Substitutions in a minibinder against a Bacteroidota phage tail protein

The target is a phage tail protein from Bacteroidota.

Target sequence: MANINITSSECAWAHFEVKLLSKVIKGLKGFSTKKTVESEHIYGAGNEPIDIMKGNTKYEGNIKLLGFEADALNRAAQIAGYDDITEVPHELIVITISYKKKAGEKINTIVTSGVQFTEDGFEMEQGAKNREVTLPYIAMSRRMI

Starting binder sequence: SDERYALMSDKEFERLLNDPNITIEDLVNIGHILWDLLEEAERKGDKRMERKLERRLDKVYEAIDRKEEEEQ

Backbone model:
């Protein structure tokens, strides 16, 4: 399977769940997921390549949440004993994404494990409850089901 | 019951989504319920129900977007 870079804007329907210990925060707003593999040509005596070498693999993405959903996620982190979602060890977080690109297609599921959020969003203000918050992350692995 | 969101008439569903007292949290919850029902319909191979739920999800996503704009 080649790299799969999926953004919810390409999908007719999508939702995701963030699991942190026993807590689950659900969202409908959006996501993106990207896998990158470093690759280089390898040369021998001539000027033609003789192979391609694969380097490091990187998994990254984001989820888009309403303000109240981001608040719930950070509150779940606080209940678990961390200042905010960026402080939660990646071993404790899994993101499950389910989507359909168009009518009649099967539901596709992506499980992203070992998720480290790199931004916590922003503070709630009057009216901010409905604001879209984008939370970027990096991850240890990604599995298509 | 959760099944009511699939079983109610289109007219009733539209009335629900356009209720002036409905919140974004209510709409999001309905969306997640419709997703659960969609997954079940796919498992059963119930294509008619799948198309119905897909259309209802479209309306929920649109309702959420409208609510965001009104409350921003």
């Amino acid at each position: 399977m080649a790299n799969i870079n999926i953004t919810s804007s390409e999908c007719a329907w999508a939702h995701f769940e963030v699991k942190l210990l026993s807590k689950v925060i659900k969202g409908l707003k959006g996501f993106s997921t990207k896998k990158t593999v470093e690759s280089e040509h390898i040369y021998g005596a001539g000027n033609e390549p003789i192979d391609i070498m694969k380097g490091n693999t990187k998994y990254e993405g984001n989820i888009k949440l309403l303000g109240f959903e981001a608040d719930a996620l950070n509150r779940a982190a606080q209940i678990a004993g961390y200042d905010d979602i960026t402080e939660v060890p990646h071993e404790l977080i899994v993101i499950t994404i389910s989507y359909k690109k168009k009518a009649g297609e099967k539901i596709n599921t992506i499980v992203t494990s070992g998720v480290q959020f790199t931004e916590d969003g922003f503070e709630m203000e009057q009216g901010a409850k409905n604001r879209e918050v984008t939370l970027p992350y990096i991850a240890m692995s990604r599995r298509m089901i | 019951s959760d099944e009511r969101y699939a079983l109610m008439s289109d007219k009733e569903f539209e009335r629900l989504l356009n209720d002036p007292n409905i919140t974004i949290e209510d709409l999001v919850n309905i969306g997640h319920i419709l997703w659960d029902l969609l997954e079940e319909a796919e498992r059963k191979g119930d294509k008619r129900m799948e198309r119905k739920l897909e259309r209802r999800l479209d309306k929920v996503y649109e309702a959420i977007d409208r609510k965001e704009e009104e409350e921003q």

Nothing here is measured: all structures and effects on binding are computed predictions.

Trial 1. When H32Y+E68M is introduced into the starting design, predicted binding holds about steady. On binder helix 3, Y32 keeps the histidine's packing against target K26, G27 and L28 and adds hydrogen bonds to the K26 backbone and target E69. On helix 4, M68 escapes the like charge of target E132 but gives up a salt bridge to target K29. Gains and losses may cancel. The starting design remains the reference.

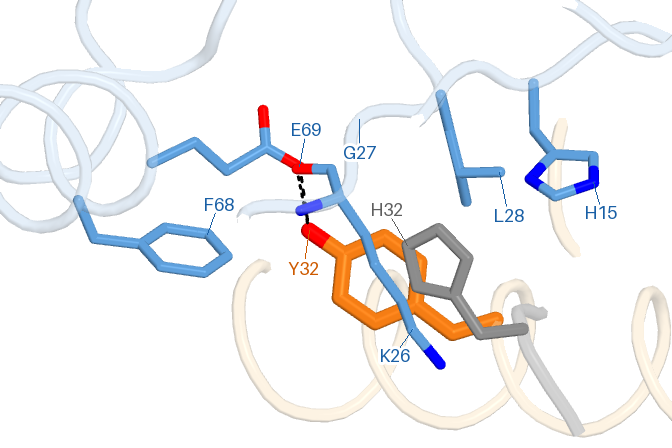
H32Y beside target K26, G27, L28 and E69, with the old side chain gray, the new one orange and target residues blue. Dashes in these pictures mark polar contacts in a single prediction; the discussion ignores those that don't recur across predictions.

Trial 2. Binding is evaluated for E14D+V28A, which is predicted to help. Binder position 14, on helix 2, has no lasting target contact as either acid. Position 28 rests against target F68 both before and after losing its branched side chain. The contacts do not explain the gain. Both substitutions are carried into the new reference.

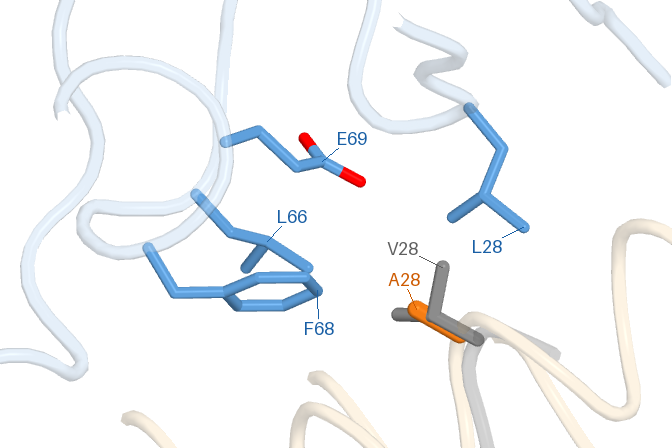
V28A near target L28, L66, F68 and E69.

Trial 3. I'd call W35F+L38W a heavy loser for predicted binding. In the reference, binder W35 lies against target W13, A14, H15, S98, Y99 and I107, while L38 only grazes target K100 and I107. The variant cannot be placed reliably on the target. Phenylalanine may underfill the tryptophan's site, or the bulk added at 38 may crowd it.

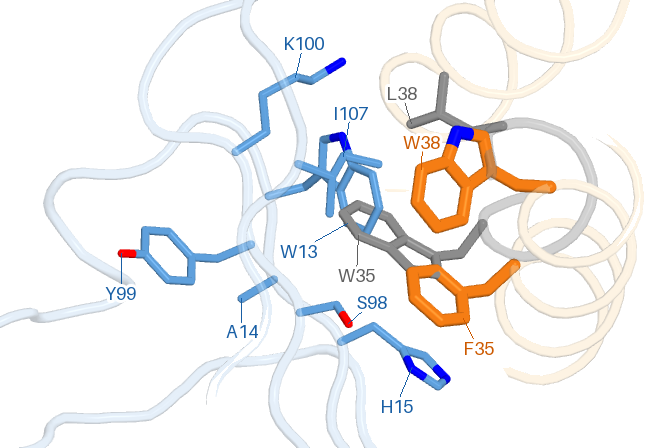
W35F+L38W among target W13, H15, Y99, K100 and I107.

Trial 4. When W35S+E71Y enters the reference, predicted binding declines sharply, and the binder's placement becomes uncertain. Serine offers little of tryptophan's broad packing surface, a likely cost. Binder E71, at the end of helix 4, hydrogen bonds to target N130 in the reference, so its replacement may also contribute.

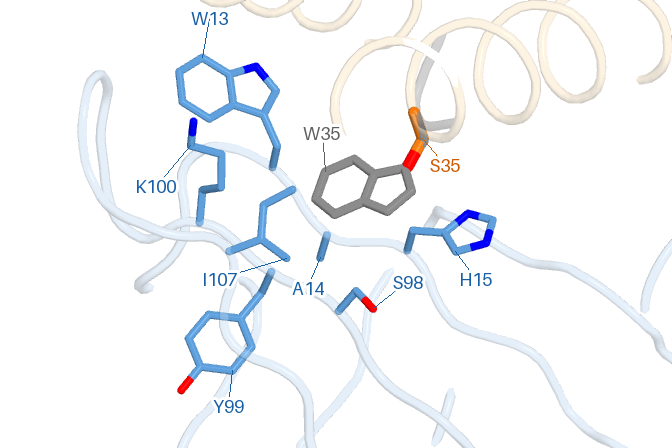
W35S laid onto the reference pose, near target W13, H15, Y99 and I107.

Trial 5. Binding is evaluated for H32Y+E68M, now alongside D14 and A28, and the pair is predicted to hurt greatly. The reference has a hydrogen bond from binder H32 to target H15 and a salt bridge from binder E68 to target K29. The variant gives no dependable structure, so contacts cannot explain why a pair that is neutral in the starting design fares so differently here.

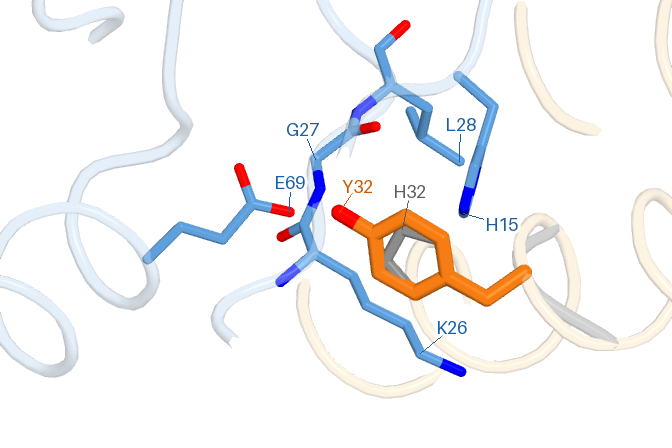
H32Y laid onto the reference pose, near target H15, K26, L28 and E69.

Trial 6. I'd call E39D+D58L a major setback for modelled binding, with no trustworthy pose to inspect. In the reference, binder E39 leans on target I107, and binder D58 both packs against and hydrogen bonds to target W13. Aspartate shortens the reach at 39, and a leucine side chain cannot hydrogen bond; either could matter.

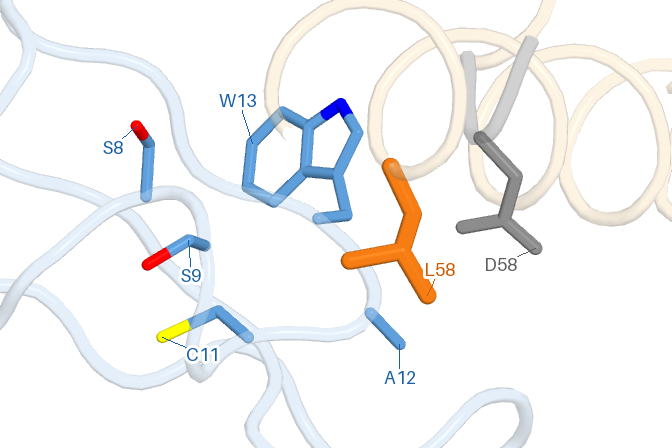
D58L near target C11, A12 and W13.

Trial 7. With E42M+E54V in the reference, predicted binding falls steeply. Binder E42 lies along target K106 and I107 and hydrogen bonds to the I107 backbone, whereas M42 scarcely reaches I107. Binder V54 still touches target W13, but loses the glutamate's backbone hydrogen bond to it, the salt bridge to target K100 and the packing against target A103. Binder E39 and L57 lose contacts too, suggesting that this end of the interface loosens.

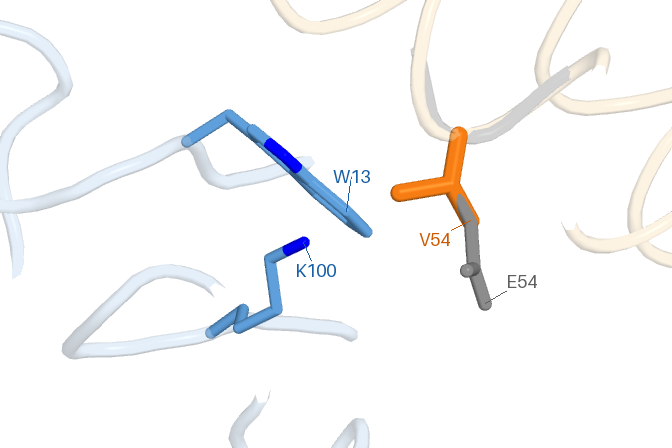
E54V beside target W13 and K100, with the old binder laid onto the new pose.

Trial 8. Binding is evaluated for E25I+D65E, which hurts it severely in the prediction and leaves the pose unresolved. In the reference, binder E25 rests on target F68 and binder D65 pairs with target K29. Branched isoleucine may fit the ring poorly, or the longer acid may misplace its charge.

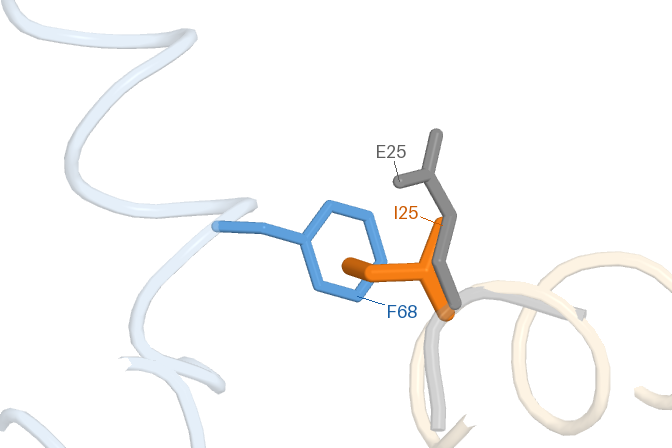
E25I laid onto the reference pose, beside target F68.

Trial 9. I'd call E42R+L57M a large loss for predicted binding. Binder R42 only brushes target I107 and lacks the glutamate's bond to its backbone, while M57 meets target W13 as leucine does. The pose shifts: binder W35 leaves target A14, Y99 and I107 and hydrogen bonds to target H15 and E17. A positive charge may be unwelcome near target K106, and the new bonds apparently do not repay the lost packing.

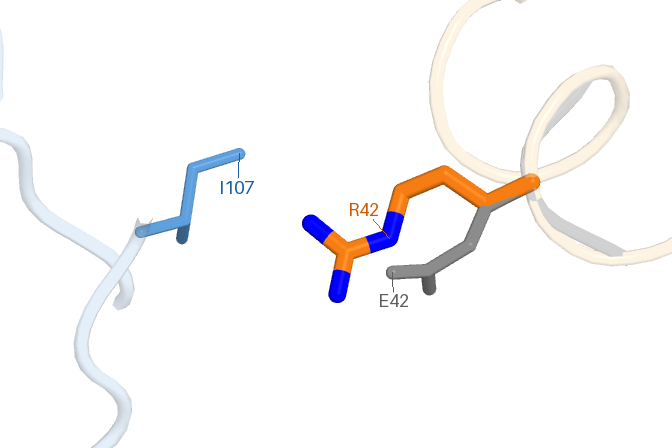
E42R beside target I107, with the old binder laid onto the new pose.

Trial 10. When H32F+W35Q is introduced, predicted binding drops far below the reference, and no reliable complex emerges. Phenylalanine keeps a ring at binder position 32 but cannot hydrogen bond to target H15. Glutamine puts a flexible polar group in place of the broad ring at 35, probably sacrificing much of its packing.

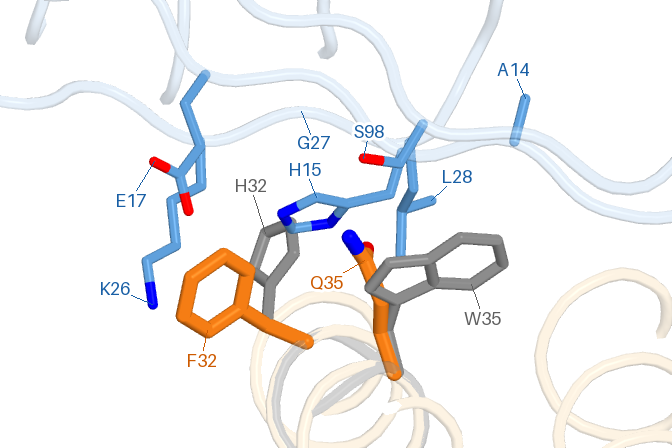
H32F+W35Q laid onto the reference pose, near target A14, H15, K26, L28 and S98.

Trial 11. Binding is evaluated for L38V+D58V, which is predicted to hurt. Binder position 38 stays marginal, now grazing only target K100. V58 keeps the aspartate's packing against target W13 but not its hydrogen bond, and the bond from the binder's E54 backbone to W13 also disappears. This tryptophan seems to need polar partners as well as nonpolar cover.

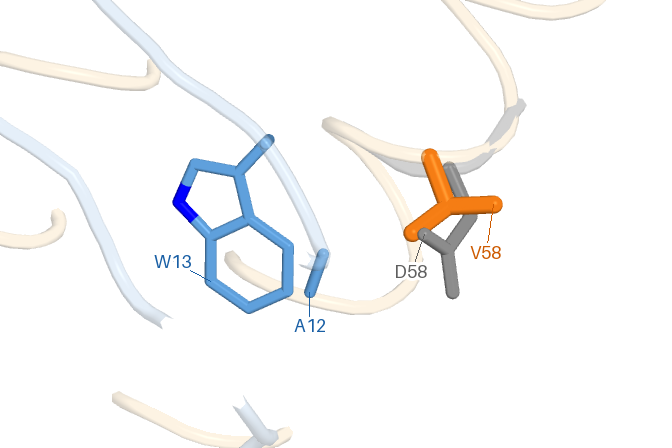
D58V beside target A12 and W13.

Trial 12. I'd call H32K+E54L a loser for predicted binding. Binder K32 trades contact with target H15 and G27 for a salt bridge to target E69 and a hydrogen bond to the target K26 backbone. L54 preserves the glutamate's packing and backbone hydrogen bond, but cannot pair with target K100, which binder E42 takes up instead. The new charge pairs appear insufficient to cover the losses.

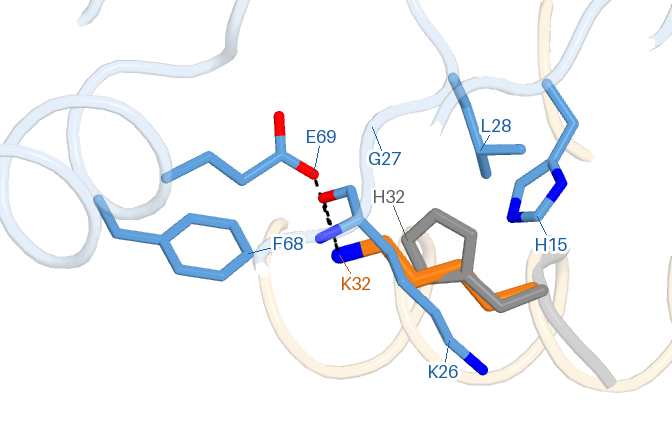
H32K near target H15, K26, G27, L28 and E69.

Trial 13. When E25D+Q72I is added to the reference, modelled binding declines steeply, with no well-defined pose. Binder Q72, the terminal residue, hardly meets target R131, whereas E25 lies against target F68. The shorter aspartate may lose that packing, though the pair does not isolate it.

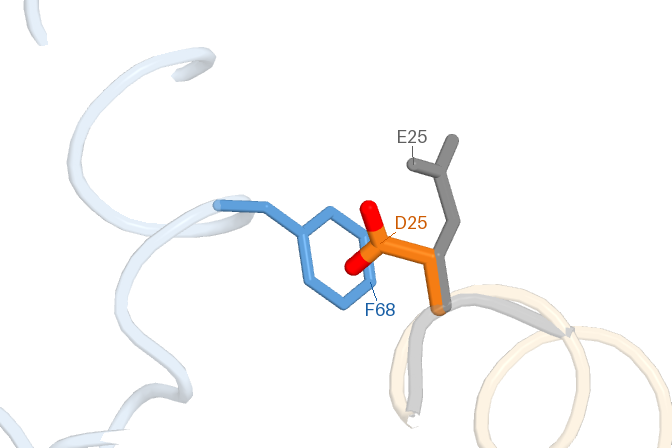
E25D laid onto the reference pose, beside target F68.

Trial 14. Binding is evaluated for I24V+L38F, which is expected to hurt badly. In the reference, binder I24 sits against target L66 and N130, and L38 skirts target K100 and I107. Valine could leave a gap and phenylalanine could crowd its neighbours, but the variant's placement is too doubtful to tell.

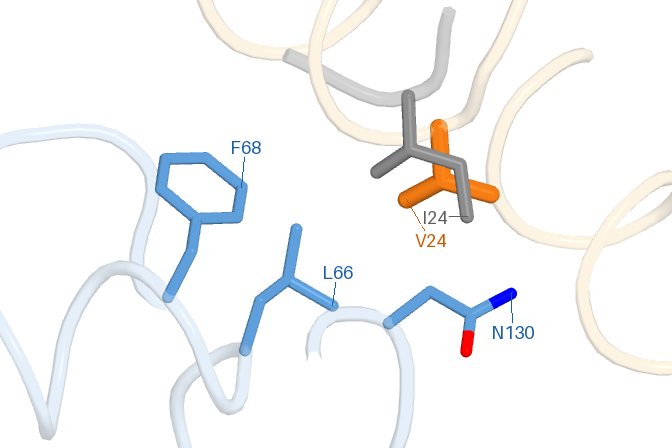
I24V near target L66, F68 and N130.

Trial 15. I'd call E54Y+L57Y a loser by a wide margin for computed binding. Binder Y54 lacks the salt bridge to target K100 and the backbone hydrogen bond to target W13. Y57 keeps its W13 contact and reaches target L28 and the A14 backbone, both already partners of binder Y61. Binder D58 and Y61 stop packing against W13, so the added rings may displace useful neighbours.

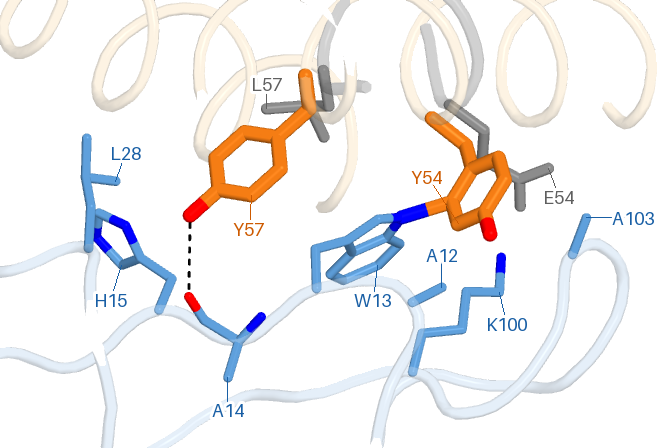
E54Y+L57Y around target W13, A14, L28, K100 and A103.

Trial 16. When A28V+W35Y goes into the reference, predicted binding weakens greatly and the pose cannot be trusted. Binder V28 restores the starting residue beside target F68, so suspicion falls more on position 35. Tyrosine is aromatic, but may not span the surface from target W13 to I107 as tryptophan does.

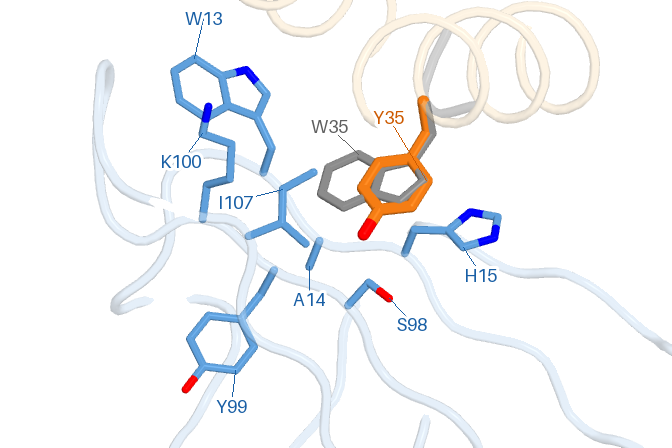
W35Y laid onto the reference pose, near target W13, H15, Y99 and I107.

Trial 17. Binding is evaluated for H32Y+E62D, which is predicted to help. Binder Y32 gives up target H15, keeps its packing against target K26, G27 and L28, and hydrogen bonds to the K26 backbone and target E69. Nearby, binder W35 gains a hydrogen bond to the target A14 backbone, and binder D36 a salt bridge to target K26. Position 62 makes no persistent target contact either way, so tyrosine is the likelier cause, although it is not tested alone. Both substitutions join the reference.

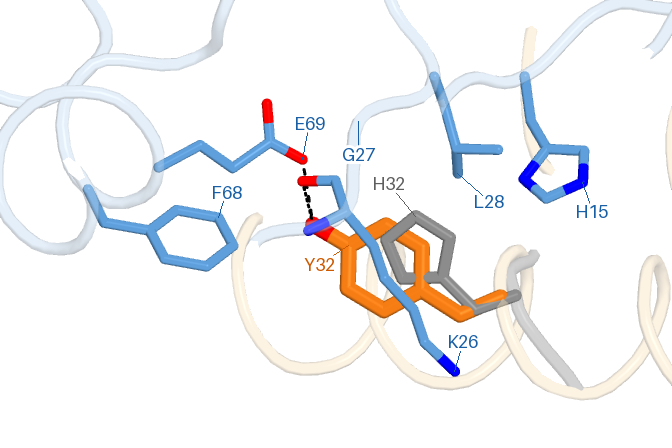
H32Y near target H15, K26, G27, L28 and E69.

Trial 18. I'd call E25D+E42L a severe loss for predicted binding, with no credible placement on the target. Aspartate again shortens the binder side chain facing target F68. Leucine might suit the side chain of target I107, but cannot replace the hydrogen bond that E42 makes to its backbone.

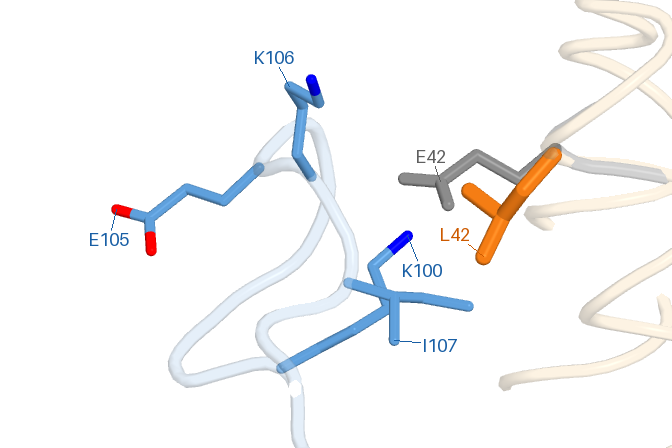
E42L laid onto the reference pose, near target K100, K106 and I107.

Trial 19. When E54F+E68Y is introduced, predicted binding declines sharply. Binder F54 packs against target W13, K100, K102 and A103, but loses the K100 salt bridge and the backbone hydrogen bond to W13. Y68 leaves target K29 for target N130 and R131. Binder Y32 and W35 also lose their bonds to the target backbone, and L57 its contact with W13. Aromatic packing seems a poor exchange for these charge pairs.

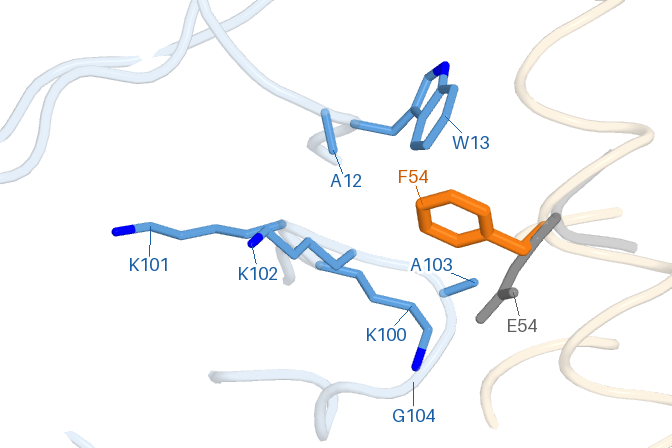
E54F near target W13, K100, K102 and A103.

The best design is the reference set in trial 17. It carries E14D+V28A+H32Y+E62D, has a confidently modelled interface, and is predicted to bind far better than the start.

Final binder sequence: SDERYALMSDKEFDRLLNDPNITIEDLANIGYILWDLLEEAERKGDKRMERKLERRLDKVYDAIDRKEEEEQ

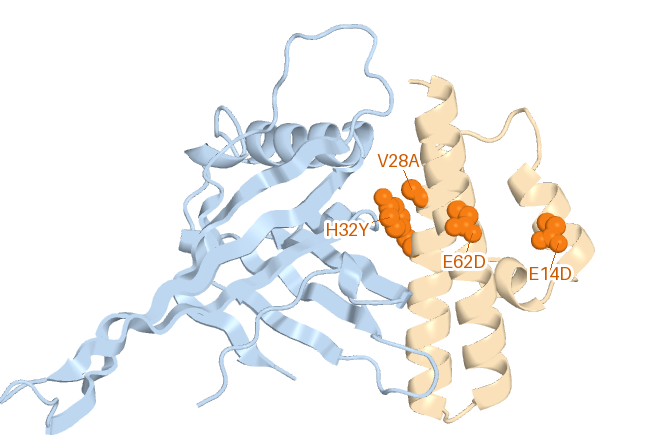
The final complex, with the target pale blue, the binder pale orange and side chains that differ from the start as orange spheres.

The predictions favor a binder whose helices 3 and 4 present an aromatic centre bordered by acids. Binder W35 fills the site between target W13, H15, Y99 and I107, while L57, D58 and Y61 surround target W13 with packing and hydrogen bonding. At 32 they favor tyrosine, which combines a ring with polar bonds to target K26 and E69, though its benefit depends on the accompanying substitutions. Binder I24, E25 and a small A28 cover target L66 and F68. Around the edge, binder D36, E50, E54, D65 and E68 pair with target lysines, and E42 bonds to the target I107 backbone.

The predictions disfavor replacing W35, even with another aromatic, exchanging the acids at 42, 54 or 58 for nonpolar groups, adding bulk at 38, and altering E25. Because every substitution is tested in a pair, these preferences are inferences, firmest at 35 and 54, where several different replacements point the same way.